Researcher: The target is a DUF960 domain-containing protein from Propionispira arboris, possibly just one domain of it: MFTNKRYITCGISSAIPEELQLALWSMIDNFRASTDIEVDYLQIFSLSNQKGKQKIIHRQEEPVYYNEIVVAFIWNPVENAKIFVVDDGEHSTMMLAEEY
The starting antibody Fv is: VH: DVQLQESGPSLVKPSQTLSLTCSVTGDSKHIKYVSWIRKFPGNRLEYMGYVSRKSKTQYNPSLKSRISITRDTSKNQYYLDLNSVTTEDTATYYCANLSQAYWGQGTLVTVSA VL: DIVLTQSPATLSVTPGNSVSLSCRASQSVKQVLHWYQQKSHESPRLLIKFADDLHSGIPSRFSGSGSGTDFTLSINSVETEDFGMYFCQQVDGNLYTFGGGTKLEIK

Predicted structure:
């Protein structure tokens, strides 16, 4: 899962800064590398502003996986965004939840 | 759509093994796990365990000595065996896929002499 | 051994009023807390995932909040079809636990 070519949608390109995109991909890579939990095709991210810092919640529905981090170096945190990263068997695509 | 259906005996005697079948029909390609959950009289729910399509299992520790959850890939069926039952095992038993939020209708099993 | 304590055990409400149901965990479950509804003679129905994520097809009058040990399910303007049992559920290392439930009934 998530070892194939990686793409982003126009929605991601316009709404999500590149450094944040890289952080989301890195969180998937860390999940793949650091756990015996099976990685599913759908990875879910929630972005919010926590006291001027970027909060990122990474989730998988089943088997359940949950991780959250707060990133201090993001100047303008993205608020109230939900992002899906989907592996369709040929490609991995990052998209806004409303684009899914 | 996916449908899950429990089947098996409605009455089991104490000390025997409770055996149930979950049949999965419809577009089941996204069903990677089947879980068993039971509801006791008094409306308490207990998660029992799951089996994956790769036959990986996880069981509730309180049941681990008595429970076995298995599958038959050719029939798309999943099985629950609970050994050495007592009257405290009387419950409605459900099979479910929790990630897709599909549940069977449930089957009441009474353990009585 | 995580215990989920739901309160109150029974909650009586007149349709049209709003209610809040409580679930308290014996130790932090972060946001890994789900809410289910079960009506008489029906299977459980998933309402909320991960404390505050409304499941597809669930009416927007349902909402969830909380993190760590204290969680709330809110129903704004209760409708007659909302009466029944409500359960919280957590997952810790593939161990699933349900709360004891709250019965929502007509006042």
Where is the site?

Modeller: It spans an acidic loop stretch at Asp36, Glu38 and Asp40, the loop from Glu61 to Val64, and strand residues including Arg59, Tyr66 and Lys82. Target residues go unprefixed; H: and L: mark the heavy and light chains, each numbered sequentially. All structures and binding changes here are computed predictions, not measurements.

Researcher: We begin with glutamine in place of H:Leu98 in CDR-H3 and arginine in place of L:Lys30 in CDR-L1. What do the old residues touch?

Modeller: The start has no reliable placement, so that is unknown. Predicted affinity rises sharply, making this the reference, our best so far. H:Gln98 lies against Pro63 and Val64 and hydrogen-bonds to Glu62 and the Val64 backbone. L:Arg30 rests on Tyr66 and bonds to its backbone. Either mutation could be anchoring the antibody.

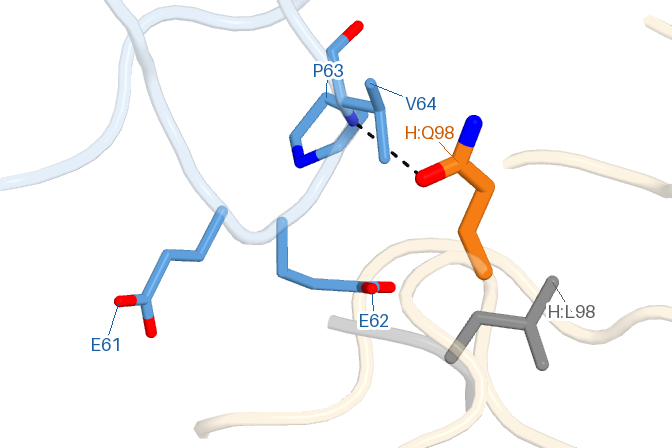
Glutamine in place of H:Leu98 near Glu62, Pro63 and Val64, with the old binder overlaid on the new pose (old side chain gray, new orange, target residues blue). Only one of the repeated predictions is pictured each time, with dashes for its possible hydrogen bonds; a bond that most other predictions lack is treated as absent in the text.

Researcher: What about asparagine in place of H:Tyr33, which leans on Pro63 from CDR-H1?

Modeller: Predicted affinity is higher, and the reference takes it. The H:Asn33 backbone hydrogen-bonds to Glu62, and H:Arg53 gains contact with Glu38. A smaller side chain may let the loop approach more closely.

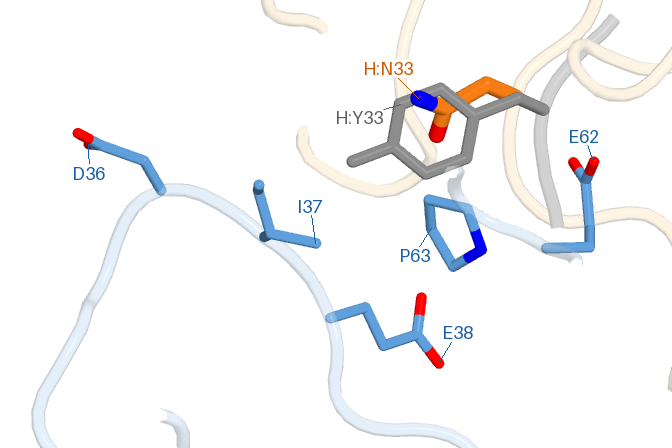
Asparagine in place of H:Tyr33, near Glu38, Glu62 and Pro63.

Researcher: In CDR-L2, L:Phe50 covers Arg59, Gln60, Glu61, Val64 and Tyr66. What does proline in its place do?

Modeller: It is predicted to weaken binding. Proline reaches only Tyr66, and despite gains elsewhere, H:Asn33 loses its bond to Glu62. The compact ring probably cannot span this patch.

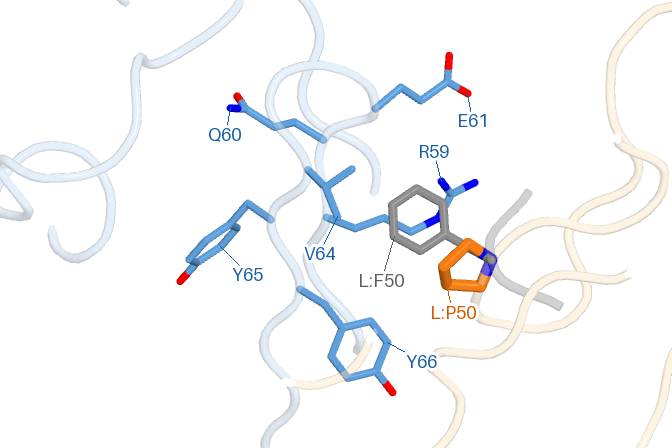
Proline in place of L:Phe50, near Arg59, Val64 and Tyr66.

Researcher: This step puts methionine in place of H:Asn33 and leucine in place of H:Gln98, both bonded to Glu62. It adds lysine in place of L:Val32, on Tyr66, and glutamate in place of L:Asp53, paired with Arg59 and Lys82.

Modeller: That is a far poorer predicted binder, with no dependable pose. Leucine cannot make glutamine's side-chain bond to Val64, which may contribute, but the mutations cannot be separated.

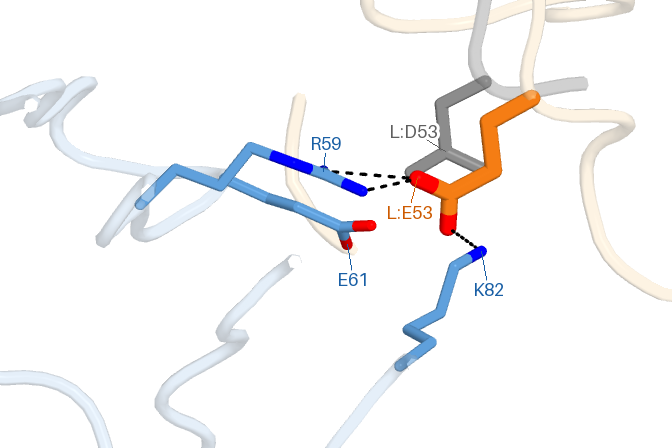
Glutamate in place of L:Asp53, near Arg59, Glu61 and Lys82.

Researcher: Take tyrosine in place of H:Arg53, which pairs with Glu38, and isoleucine in place of L:Val32. Add aspartate in place of L:Phe50 and tryptophan in place of L:Asp52, which grazes Arg59.

Modeller: Predicted affinity falls steeply, and the placement becomes uncertain. Swapping a broad ring for a negative charge near Glu61 is one plausible cause.

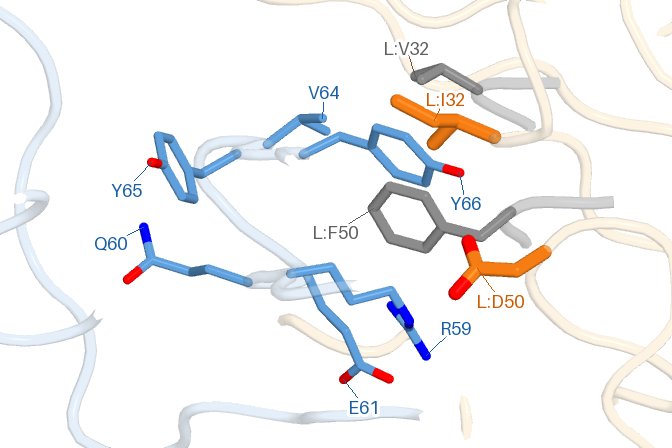
Aspartate in place of L:Phe50 and isoleucine in place of L:Val32, near Glu61, Val64 and Tyr66.

Researcher: And glycine in place of L:Arg30, on Tyr66, with proline in place of L:Leu95, a CDR-L3 residue without lasting contact?

Modeller: The variant is much less likely to bind, by the model. Neither new residue holds the target, and H:Lys56 loses its salt bridge to Asp36. Glycine leaves no side chain for Tyr66, while proline might distort its loop.

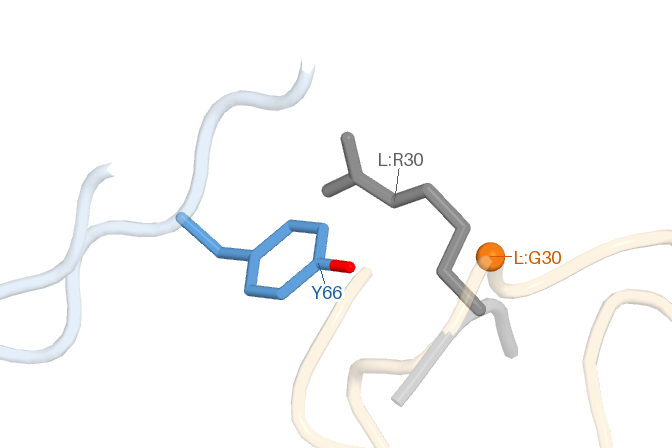
Glycine in place of L:Arg30, near Tyr66.

Researcher: H:Lys32 pairs with Asp40 and touches Glu38, Glu62 and Pro63; H:Ser99 bonds to Glu62 through backbone and side chain. Consider arginine in place of H:Lys32, proline in place of H:Ser99, leucine in place of L:Arg30 and tyrosine in place of L:Phe50.

Modeller: Together they are predicted to weaken binding greatly, and no convincing complex emerges. Proline lacks both serine's hydroxyl and a backbone NH, so it is a suspect, though not an isolated one.

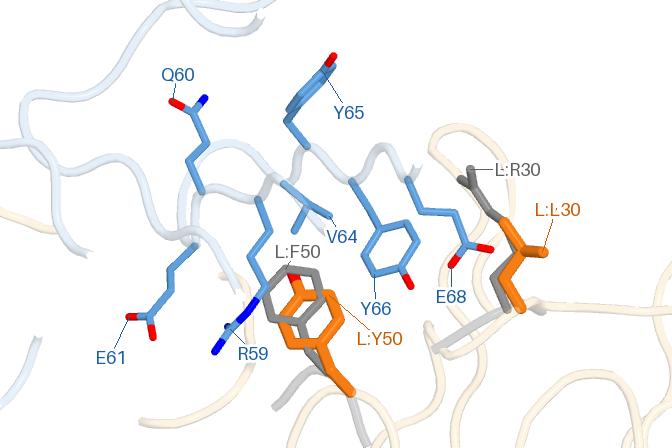
Tyrosine in place of L:Phe50 and leucine in place of L:Arg30, near Arg59, Val64 and Tyr66.

Researcher: How does glutamine in place of H:Ser99, that Glu62 partner, fare alone?

Modeller: Predicted affinity is lower. Glutamine touches Glu61 and Glu62 but loses the hydrogen bonds. Although polar, it is probably too long to reproduce serine's geometry.

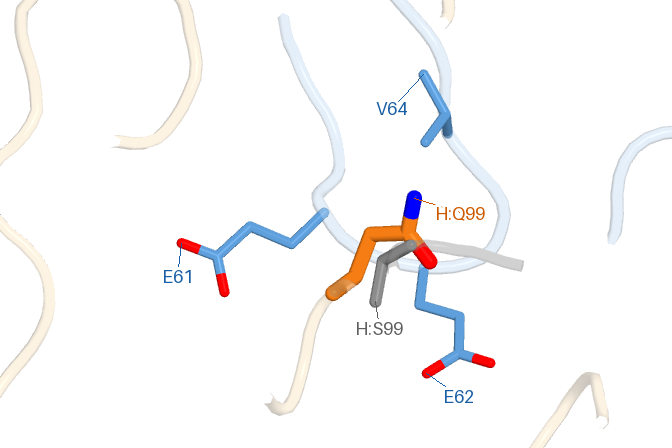
Glutamine in place of H:Ser99, near Glu61, Glu62 and Val64.

Researcher: In CDR-H2, what about histidine in place of H:Lys56, which forms a salt bridge with Asp36?

Modeller: This is a poorer predicted binder. Histidine makes no lasting contact, presumably because it is shorter and mostly uncharged.

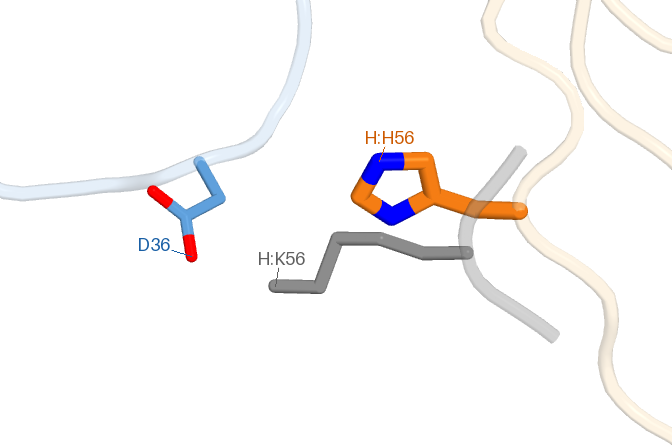
Histidine in place of H:Lys56, near Asp36.

Researcher: Suppose we put leucine in place of L:Phe50, on the patch from Arg59 to Tyr66.

Modeller: Predicted affinity falls a long way. Leucine keeps Arg59 and Tyr66 but misses Gln60, Glu61 and Val64, suggesting that hydrophobicity cannot replace the ring's breadth. The contacts don't explain why it fares worse than proline.

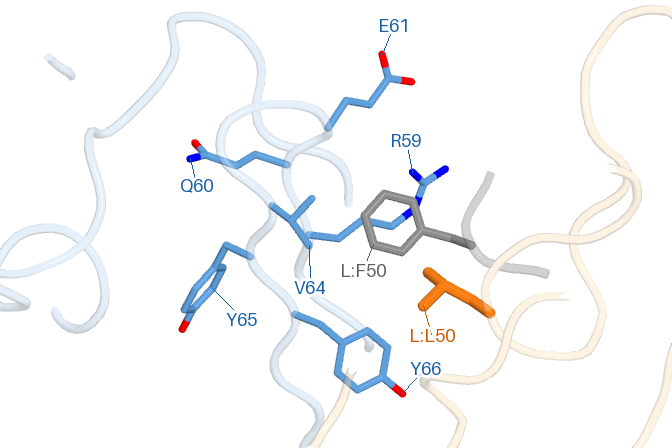
Leucine in place of L:Phe50, near Arg59, Glu61, Val64 and Tyr66.

Researcher: Now come leucine in place of H:Arg53, isoleucine in place of H:Ser99, serine in place of L:Arg30 and asparagine in place of L:Phe50. The old residues meet Glu38, Glu62, Tyr66 and the patch around Val64, respectively.

Modeller: By the model, this is far less likely to bind, and it has no trustworthy pose. Removing charge, a hydroxyl and packing surface together probably leaves too little to hold it.

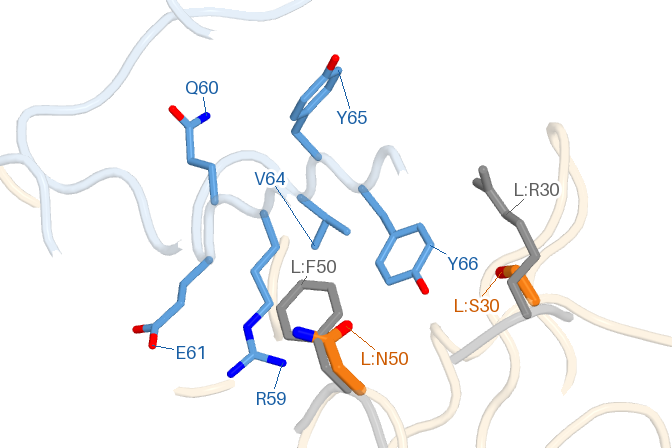
Asparagine in place of L:Phe50 and serine in place of L:Arg30, overlaid on the earlier design's pose near Arg59, Val64 and Tyr66.

Researcher: What of tyrosine in place of H:Arg53, at Glu38, with alanine in place of H:Ser99, at Glu62?

Modeller: The pair is predicted to weaken binding. Tyrosine still touches Glu38, without a salt bridge, and alanine keeps only the backbone bond. H:Lys32 also slips off Glu62 and Pro63. Either lost polar interaction could matter.

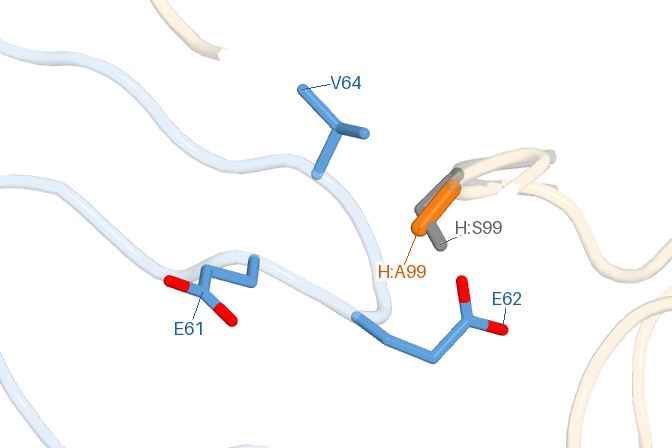
Alanine in place of H:Ser99, near Glu61, Glu62 and Val64.

Researcher: This step has glutamate in place of L:Asp53, paired with Arg59 and Lys82, and leucine in place of L:Val91, which brushes Val64. It adds leucine in place of H:Val34 and asparagine in place of L:Asp92, both without stable contacts.

Modeller: Predicted affinity rises, and the whole set enters the reference. L:Leu91 packs against Val64. L:Glu53 pairs with Arg59 but not Lys82, and remains near the like-charged Glu61. The other new residues stay off the target. Fuller packing or less negative charge near an acidic site may help, but no mutation earns sole credit.

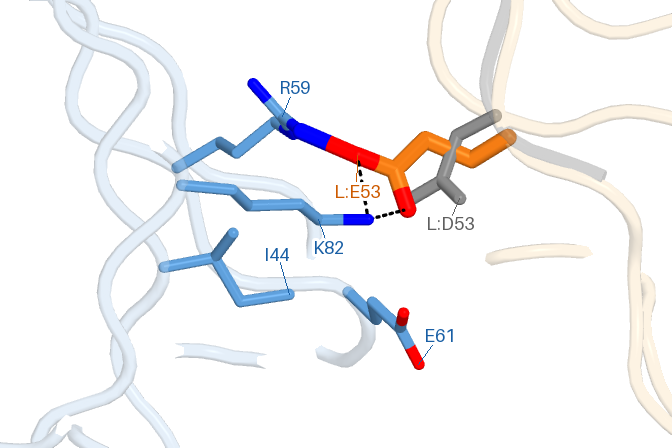
Glutamate in place of L:Asp53, near Ile44, Arg59, Glu61 and Lys82.

Researcher: And valine in place of L:Leu33, which has no regular contact with the target?

Modeller: Predicted affinity is essentially unchanged, so the reference stands. Valine also stays clear, which probably explains the indifference.

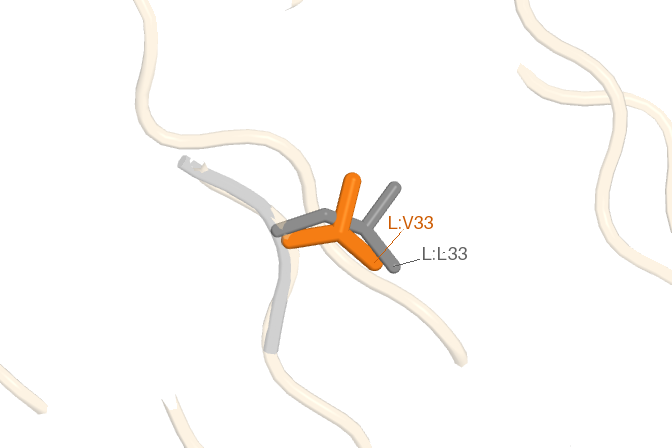
Valine in place of L:Leu33, with no target residue close enough to draw.

Researcher: Framework residue L:Lys49 pairs with Glu61. What follows from glutamate in place of L:Lys49, with valine in place of L:Phe50 on its broad patch?

Modeller: Predicted affinity is much lower. The pose shifts: L:Glu49 pairs with Lys82, valine only skims Ser46 and Arg59, and CDR-H1 loses contacts with Glu38 and Pro63. Charge repulsion and the missing ring could both displace the antibody.

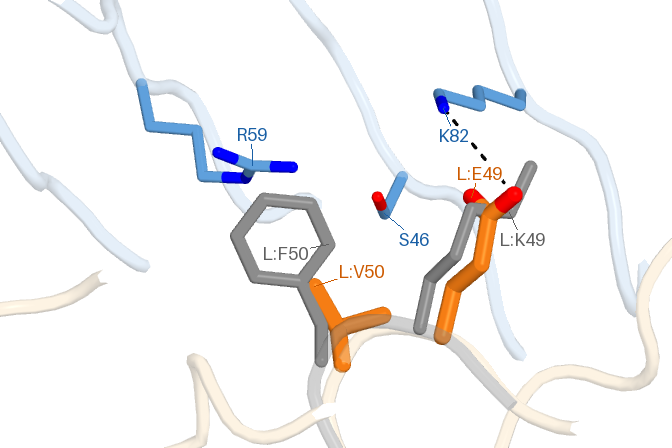
Valine in place of L:Phe50 and glutamate in place of L:Lys49, near Ser46, Arg59 and Lys82, with the old binder overlaid on the new pose.

Researcher: How about glutamine in place of H:Asn97, against Glu62, and aspartate in place of L:Glu53, paired with Arg59?

Modeller: Predicted affinity holds about level, and the reference is kept. Glutamine still touches Glu62 and aspartate regains Lys82, while H:Gln98 leaves Pro63. Either acid seems acceptable at L:53.

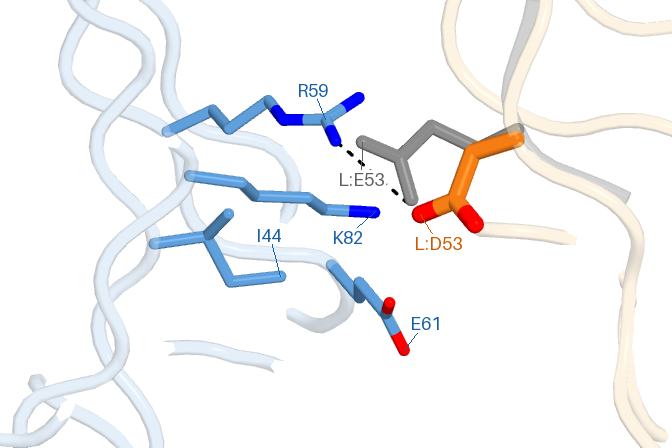
Aspartate in place of L:Glu53, near Arg59, Glu61 and Lys82.

Researcher: Which design is best overall?

Modeller: The reference carrying H:Asn33, H:Leu34, H:Gln98, L:Arg30, L:Glu53, L:Leu91 and L:Asn92. It is a far better predicted binder than the start, though its interface is modelled with only moderate confidence: VH: DVQLQESGPSLVKPSQTLSLTCSVTGDSKHIKNLSWIRKFPGNRLEYMGYVSRKSKTQYNPSLKSRISITRDTSKNQYYLDLNSVTTEDTATYYCANQSQAYWGQGTLVTVSA VL: DIVLTQSPATLSVTPGNSVSLSCRASQSVRQVLHWYQQKSHESPRLLIKFADELHSGIPSRFSGSGSGTDFTLSINSVETEDFGMYFCQQLNGNLYTFGGGTKLEIK

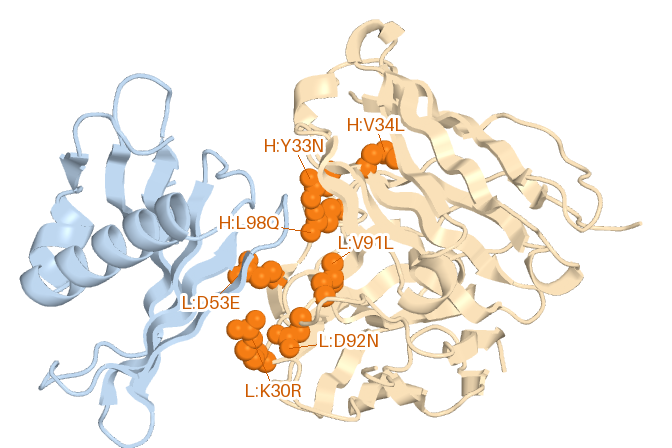
The whole final complex, with the target pale blue, the binder pale orange and side chains that differ from the start as orange spheres.

Researcher: What does this target want from a binder?

Modeller: The predictions favor small polar residues around Glu62, namely H:Ser99 and H:Asn33, with H:Gln98 beside Pro63. They favor positive side chains facing the acids: H:Lys32 at Asp40, H:Arg53 at Glu38, L:Lys49 at Glu61 and, on earlier evidence, H:Lys56 at Asp36. L:Phe50 supplies a broad ring across the patch from Arg59 to Tyr66, supported by L:Leu91 on Val64, L:Arg30 and L:Val32 on Tyr66, and an acid at L:53 for Arg59. Single mutations argue against shrinking L:Phe50, lengthening H:Ser99 or trading H:Lys56 for histidine. The other preferences rest on contacts and combined mutations, so they are less certain, but the predictions discourage disturbing several of these anchors at once.